# Fitting a helical minibinder to BamD

A binder for BamD, a subunit of the bacterial β-barrel assembly machine, has to cover a surface where tyrosines and small nonpolar residues lie among charges of both signs. The chemical problem is to bury the greasy patches without stranding the polar groups beside them.

The target is BamD from Cytophagales: MHMTITFRNILLLTIAFASVACSEFRKIQKSGDWKVKYNAALEYYDEGDYYKAGVLLEEILPIIRGTEEAELANFRHAYAYFHQKQYILSSHYFKLFTEVYGRSEYVEEAQYMYAFSLYKQSPQSSLDQTSTYEAIAAMQNFLNRYPFSEYAEKADDLIDEMQVKLERKAYDNAKLYYQLRRYKAALIAFDNFQYDYPDSKFNEEIAFLAIETAFDLAEVSIRTKQEERYQNTVDLYQKFVDKYPDSKYLKRAEKFYADSIEQLTTFADQNNKNQ

The starting design is a 66-residue minibinder with two helices: MSEEKEEELIQIISSFSQKVSPLAEKVKESAARGSTPDDTREHSTVFNYLLKDFKGDLQPFAAELD

A model of the two together, with the target as the first chain:
Amino acid sequence: MHMTITFRNILLLTIAFASVACSEFRKIQKSGDWKVKYNAALEYYDEGDYYKAGVLLEEILPIIRGTEEAELANFRHAYAYFHQKQYILSSHYFKLFTEVYGRSEYVEEAQYMYAFSLYKQSPQSSLDQTSTYEAIAAMQNFLNRYPFSEYAEKADDLIDEMQVKLERKAYDNAKLYYQLRRYKAALIAFDNFQYDYPDSKFNEEIAFLAIETAFDLAEVSIRTKQEERYQNTVDLYQKFVDKYPDSKYLKRAEKFYADSIEQLTTFADQNNKNQ
Amino acid sequence: MSEEKEEELIQIISSFSQKVSPLAEKVKESAARGSTPDDTREHSTVFNYLLKDFKGDLQPFAAELD
């Protein structure tokens, strides 16, 4: 009984307090004076109420163009979306800021925040990477324009992070072709990976998988194509040993090599008997 | 080609078109405002990545034609 009364009184007080706060914000929104809205937006922003700040700024920005206050208002507007984790909108408004206020003291930070907002849209490596491409391009442009920025080291680190993500996706996709038994596609993907990522830590494994895949392709090929495909396995093995003479894959690669040589001997014997 | 592979190919083409269309709109908007070298470089970089993905997605179909 006492708990019920206390809970009801707390609930009623909470409702009354919320009603007053909603009325104050609506009163500010209905003001015909944009300076009232501007000052309130900055206060809401400083208090961390980025939603209310953003709403007020959105209302006044069209009518304050060319005023002294417009520059900061636009900058805080972009940040209000960023703090709300609305990164599509924040990237758009930071970009617009850099186009309109190219001489602003904030332009360097805005150009970084444009690229950083795109980075925040970059998903895990298994998903579509269009946002990652946009973020890399924007970060590269930032570094080209501001190579000595306080943000330059962070921008460079973020590009590296995103490049590793792209490398991982390419590696996983190449292996998937092999797992699906699409051996010709896998061989092309392994070769493309080594060309696109010449310093990758995955290249030792990829080069081994290429040997295994070339052998498996020969095994499922028609007789007229088997000789060339076993020879390709031999050639890939020779390149592998030259580049990775101490590889942990060496014994496994040697087996595919030996089996391929045995098969090639069969073709040589058959040719001699047909003579 | 199987009906499943034909549907996969259609999805690959549709996905590429869906990604390129927003980029094309950004290029048109940038041109209307007066494209900068940075804008051009950014759009070109993104298109080159999208094209590389599209070629990669088509790779199994090209590889199997022989």

All structures and outcomes here come from a prediction model, and real binding may differ. Each step is compared with the template, the best design so far. Below, residues numbered up to 66 are the binder's, and all higher numbers are BamD's.

## Step 1: tyrosine in place of Val46, phenylalanine in place of Tyr49, alanine in place of Pro60

Predicted binding is much stronger, and this variant becomes the template. All three positions lie on helix 2. Tyr46 keeps valine's contacts with Tyr133 and Glu134 and also reaches Thr130, while Phe49 stays on Tyr133 but trades Leu166 for Ile136.

Ala60 still rests on Tyr177 and Ala185. It gives up Arg182, which Glu64 now touches while hydrogen bonding to the backbone of Lys184. Removing a proline may let the helix end settle, though no substitution is tested alone.

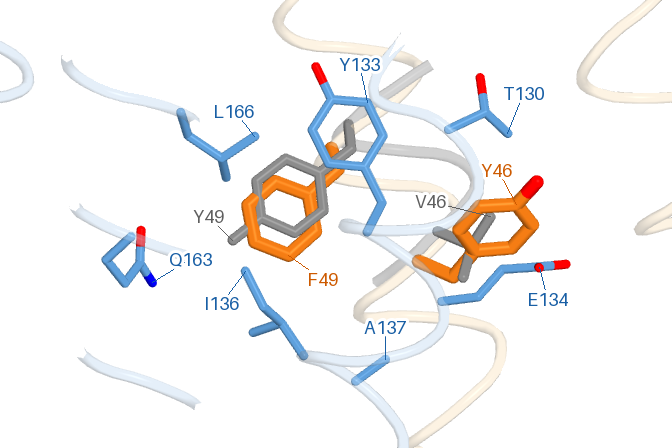
Tyr46 and Phe49 near Thr130, Tyr133 and Ile136, with old side chains in gray, new ones in orange and target residues in blue. In every panel, a dashed line is a polar contact in that particular model; a bond that most other predictions lack is treated as absent in the text.

## Step 2: glutamine in place of Thr45, methionine in place of Ala60, leucine in place of Ala63

This set is expected to reduce affinity sharply, and the model cannot place the binder reliably. In the template, Thr45 sits on Ala137, Ala60 on Tyr177 and Ala185, and Ala63 on Lys184 and Ile188. Each replacement is larger, so crowding is plausible.

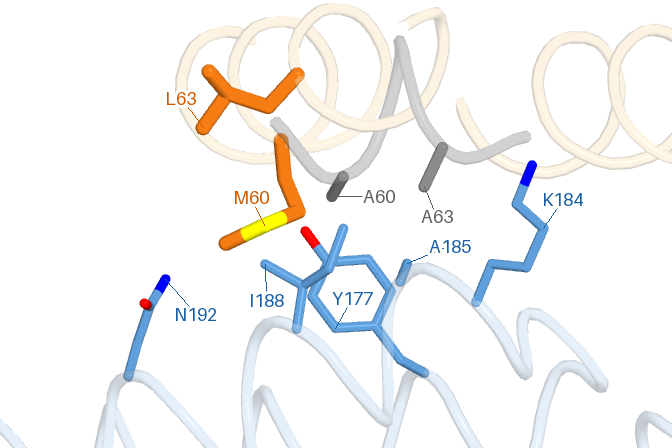
Met60 and Leu63 near Tyr177, Lys184, Ala185 and Ile188.

## Step 3: phenylalanine in place of Lys26, tyrosine in place of Gln59, glutamine in place of Glu64

The variant comes out far behind in the prediction, with no dependable binding mode. Phenylalanine cannot keep the salt bridge from Lys26, on helix 1, to Glu134. Gln59's hydrogen bond to Asn192 is also at risk, and Gln64 lacks the charge that probably suits Arg182 and Lys184.

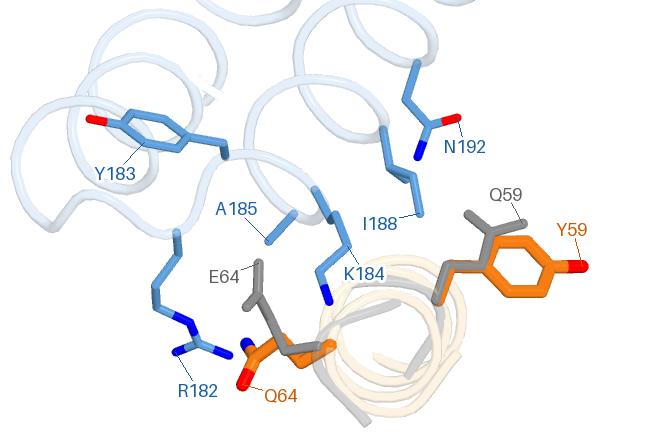
Gln64 and Tyr59 near Arg182, Lys184 and Asn192, with the variant laid onto the template's pose.

## Step 4: glutamine in place of Asp39, isoleucine in place of Phe49, phenylalanine in place of Asp53

Predicted binding is much weaker. Gln39 turns an unfavorable approach to Glu99 into a hydrogen bond but surrenders the salt bridge with Lys95, which Glu42 picks up. Ile49 touches Tyr133 without reaching Ile136. Phe53 also lies against Tyr133 but cannot hydrogen bond to it as aspartate does, suggesting that nonpolar contact is a poor replacement here.

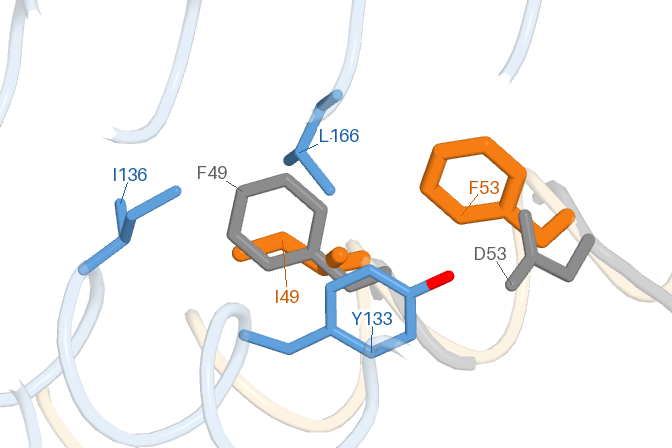
Ile49 and Phe53 with Tyr133, Ile136 and Leu166.

## Step 5: leucine in place of Lys19, tryptophan in place of Asp53, tryptophan in place of Ala63

A large drop in affinity is expected, and the binder's placement becomes uncertain. Leucine removes the charge that pairs Lys19, on helix 1, with Asp128. The tryptophans may be too bulky for Asp53's spot beside Tyr133 and Ala63's against Lys184.

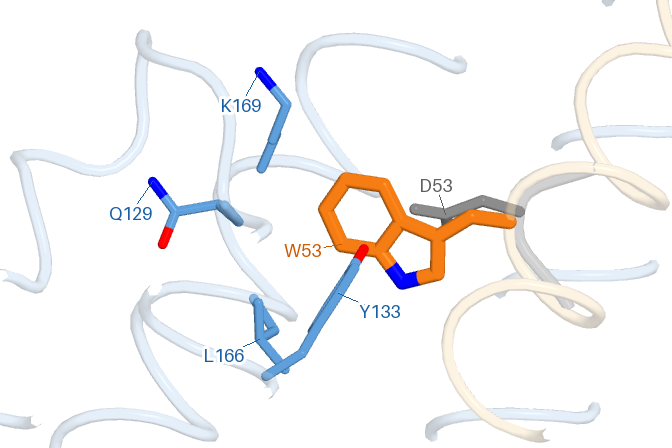
Trp53 near Tyr133 and Leu166, with the variant superimposed on the template's pose.

## Step 6: valine in place of Tyr46, tyrosine in place of Phe49, asparagine in place of Asp57

This variant comes out ahead in the prediction and is the new template, carrying Ala60 forward. Positions 46 and 49 regain their starting residues: Val46 lets go of Thr130, and Tyr49 returns from Ile136 to Leu166. Arg41 recovers a hydrogen bond to Asn141 that is lost in step 1.

Asn57, like the aspartate, only grazes Tyr177, so its contacts explain little. The reversions do suggest that step 1 owes its gain mostly to Ala60.

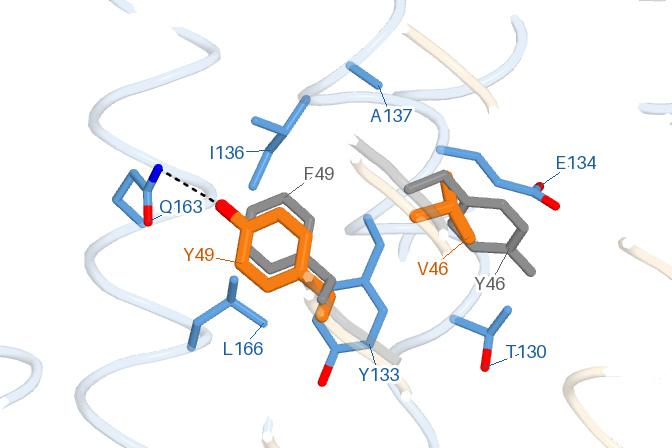
Val46 and Tyr49 with Tyr133, Glu134, Ile136 and Leu166.

## Step 7: glycine in place of Asp53, proline in place of Ala63, phenylalanine in place of Asp66

Modelled binding is far weaker, and no trustworthy complex emerges. Glycine has no side chain to bond with Tyr133, and proline may distort the helix where it meets Lys184. The terminal Asp66 has little contact to lose.

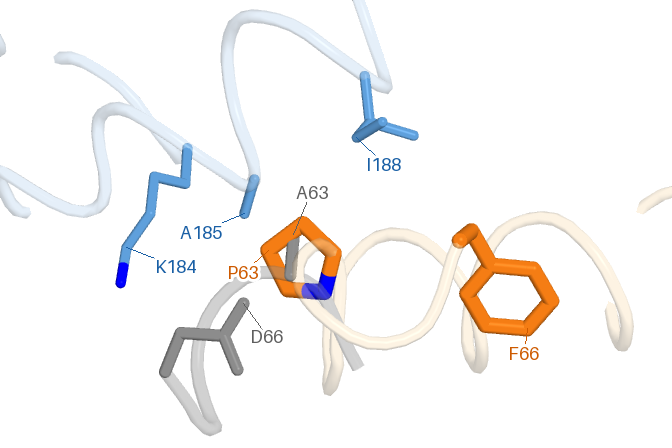
Pro63 and Phe66 near Lys184, Ala185 and Ile188, with the variant laid onto the template's pose.

## Step 8: tryptophan in place of Val46, glutamate in place of Leu50, serine in place of Glu64

These substitutions are expected to reduce affinity greatly. Trp46 and Glu50 both reach Thr130, the glutamate through a hydrogen bond, but Asp53 and Arg41 lose their bonds to Tyr133 and Asn141. Ser64 merely brushes Arg182 and drops glutamate's hydrogen bonds to the backbone of Lys184 and Ala185. The losses apparently outweigh the new contacts.

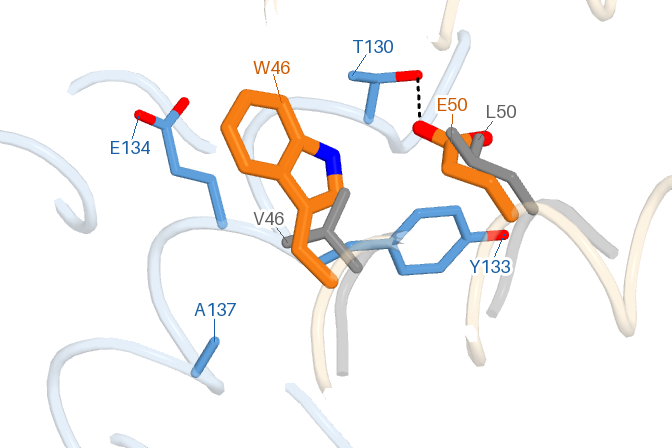
Trp46 and Glu50 with Thr130, Tyr133 and Glu134.

## Step 9: methionine in place of Thr45, isoleucine in place of Tyr49, proline in place of Gly56

The prediction puts this variant far behind and leaves its docking unresolved. Methionine may crowd Ala137, and isoleucine may fall short of Leu166. Gly56 hardly touches Asn192, but a proline there could kink helix 2.

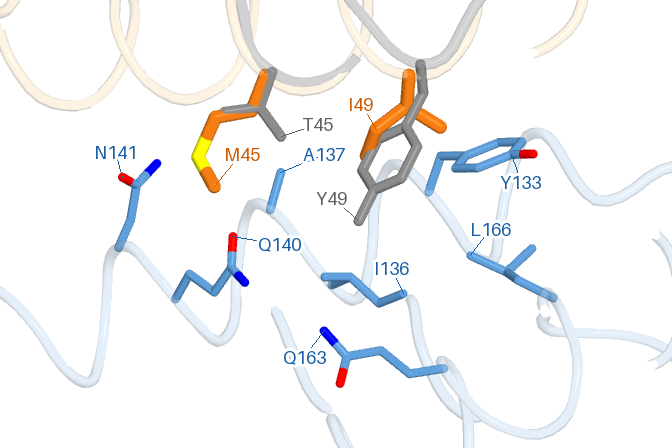
Ile49 and Met45 near Tyr133, Ala137 and Leu166.

## Step 10: lysine in place of Arg33, proline in place of Tyr49, isoleucine in place of Ala60

Predicted binding is weaker. Lys33, on helix 1, preserves the salt bridge with Glu99, and Ile60 adds contact with Ile188. Pro49 loses Leu166, however, and Leu50's packing and Asp53's hydrogen bond on Tyr133 both disappear. Proline may be disturbing this stretch of helix.

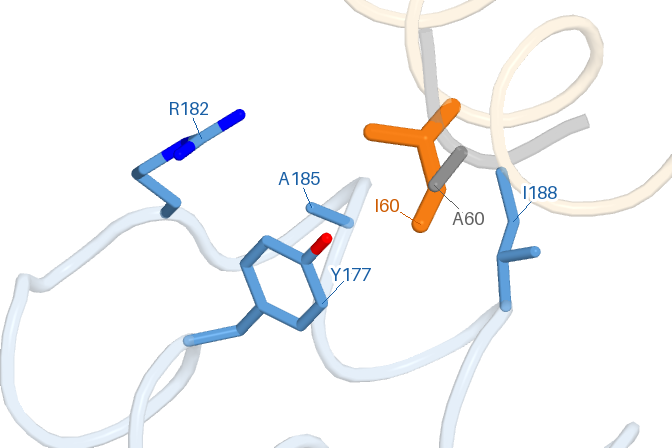
Ile60 with Tyr177, Ala185 and Ile188.

## Step 11: glutamate in place of Asp38, glycine in place of Glu42, tyrosine in place of Glu64

The variant falls behind in the prediction. Glu38, early in helix 2, keeps the backbone hydrogen bond to Asn141 but loses the salt bridge with Arg145. Gly42 gives up the hydrogen bond to Tyr114, and Tyr64 rests on Arg182 without bonding to the target backbone. Any of these polar losses could contribute.

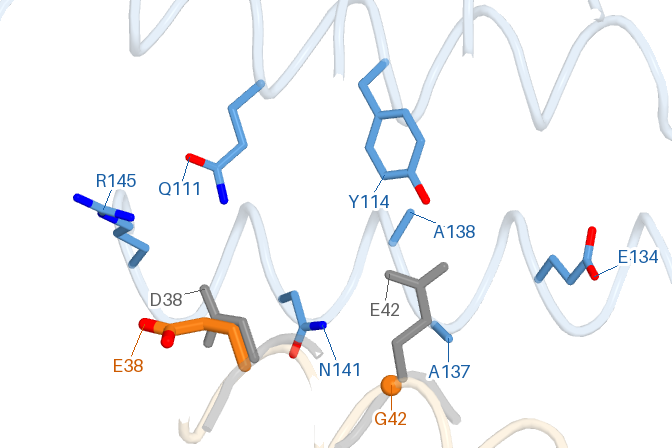
Gly42 and Glu38 near Tyr114, Asn141 and Arg145.

## Step 12: glutamine in place of Asp39, histidine in place of Arg41, tryptophan in place of Tyr49

Expected affinity falls steeply, and the model settles on no convincing arrangement. Gln39 cannot form a salt bridge with Lys95, histidine may not reach Asn141 as arginine does, and tryptophan may fit badly against Tyr133 and Leu166.

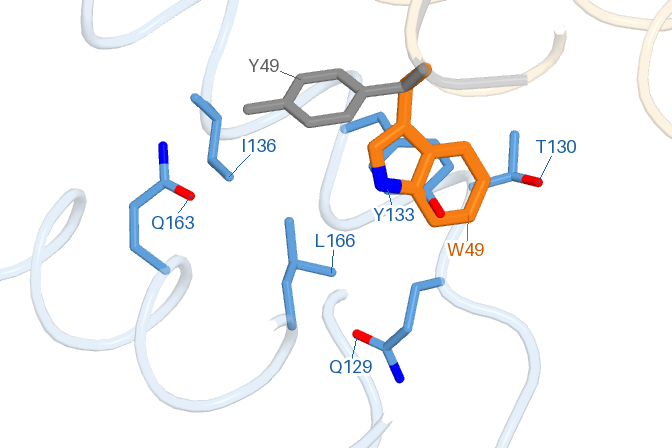
Trp49 near Tyr133, Ile136 and Leu166, with the variant superimposed on the template's pose.

## Step 13: glutamine in place of Glu8, aspartate in place of Glu42, arginine in place of Glu64

Predicted binding is much weaker, again without a reliable placement. Gln8, on helix 1, lacks the charge that pairs with Arg182, and Arg64 brings positive charge to that same basic patch, probably causing repulsion. Asp42 may be too short to reach Tyr114.

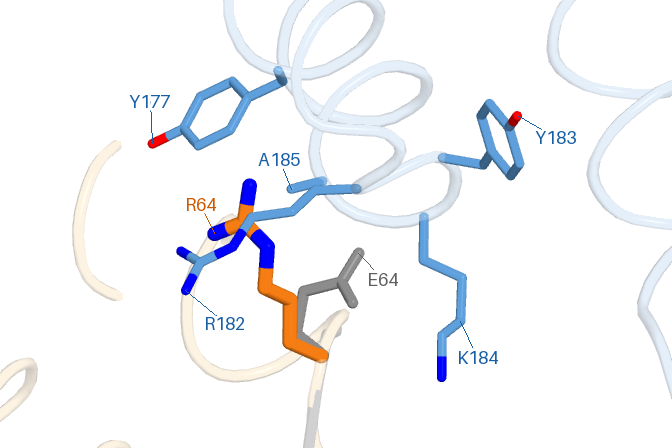
Arg64 near Arg182, Lys184 and Ala185, with the variant laid onto the template's pose.

## Step 14: glutamate in place of Asp38, glutamine in place of Glu42, asparagine in place of Tyr49

Predicted binding is essentially unchanged, so the template stays. Gln42 keeps the hydrogen bond to Tyr114, suggesting that this position needs reach and polarity more than charge. Glu38 again loses Arg145, and Asn49 touches Tyr133 but not Leu166. Those contacts seem dispensable here, unless gains such as Leu50's packing on Thr130 compensate.

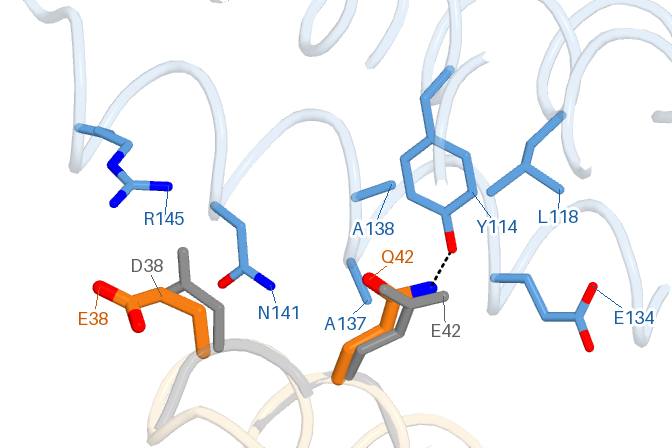
Gln42 and Glu38 with Tyr114, Ala137, Asn141 and Arg145.

## Step 15: methionine in place of Leu50, valine in place of Lys52, serine in place of Ala60

This combination is expected to reduce affinity. Met50 extends to Thr130, and Ser60 keeps alanine's contacts while adding a hydrogen bond to the backbone of Ala185. Val52, like the lysine, scarcely meets Asp196. Asp53's lost hydrogen bond to Tyr133 may be the cost, along with the lower helix propensity of valine and serine.

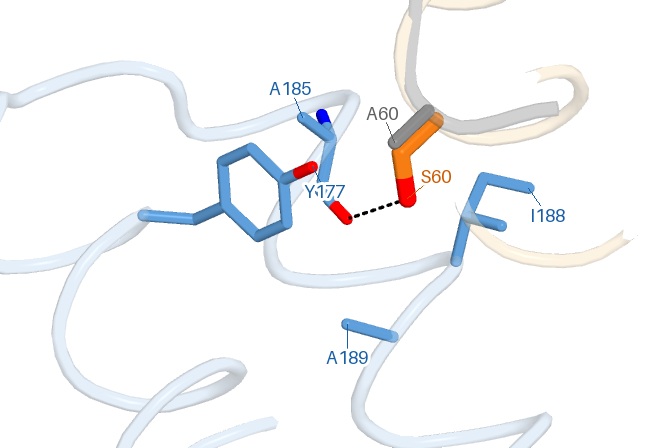
Ser60 with Tyr177, Ala185 and Ile188.

## Step 16: aspartate in place of Leu50, alanine in place of Gln59, alanine in place of Asp66

The variant comes out far behind in the prediction. Asp50 exchanges packing on Tyr133 for a hydrogen bond to Thr130, and Ala59 cannot bond to Asn192. Position 66 remains peripheral. As in step 8, an acid at position 50 seems a poor match for the neighboring aromatic ring.

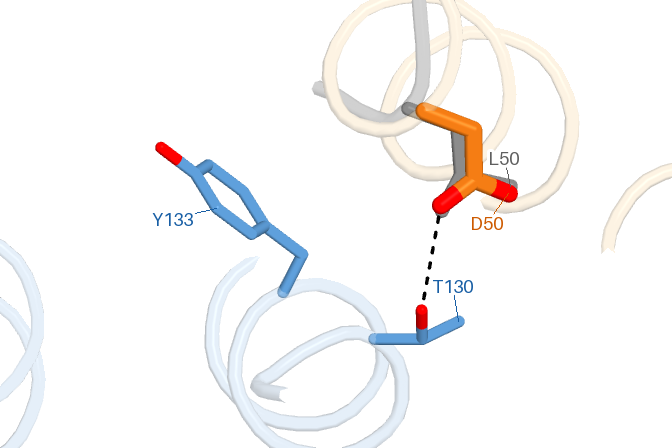
Asp50 with Thr130 and Tyr133.

## What BamD asks of a binder

The best design overall is the template from step 6: MSEEKEEELIQIISSFSQKVSPLAEKVKESAARGSTPDDTREHSTVFNYLLKDFKGNLQAFAAELD

It differs from the start only by asparagine in place of Asp57 and alanine in place of Pro60. Its interface is modelled with confidence, and its predicted binding is much stronger.

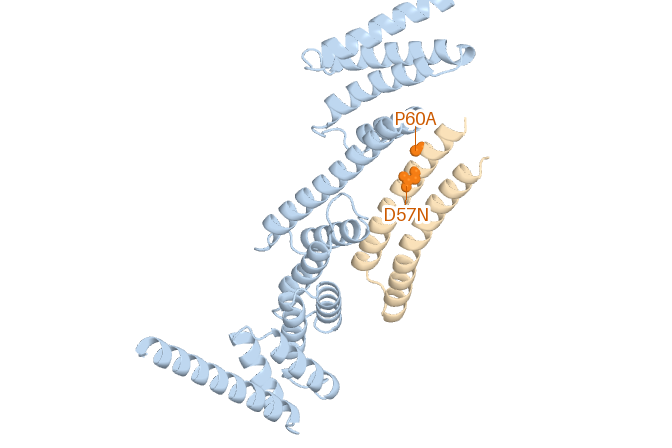
The final complex, with BamD in pale blue, the binder in pale orange and the changed side chains as orange spheres.

Because substitutions always come in groups, advice on single positions is an inference. The predictions favor an unbroken helix 2 that surrounds Tyr133 with Val46, Tyr49 and a nonpolar residue at 50, although position 49 accepts asparagine in one combination. They also favor a hydrogen-bonding aspartate at 53: every modelled complex that loses its bond to Tyr133 comes out behind.

Compact side chains suit positions 45, 60 and 63, which face Ala137, Ala185 and Lys184. Glutamate or glutamine at 42 reaches Tyr114, Gln59 bonds to Asn192, and Glu64 complements the basic patch at Arg182 and Lys184. Glu8, Lys19, Lys26, Arg33 and Asp39 supply salt bridges worth keeping.

The predictions argue against proline or glycine substitutions in helix 2, bulky residues at the compact positions, acids at 50, and trading established polar contacts for extra hydrophobic surface.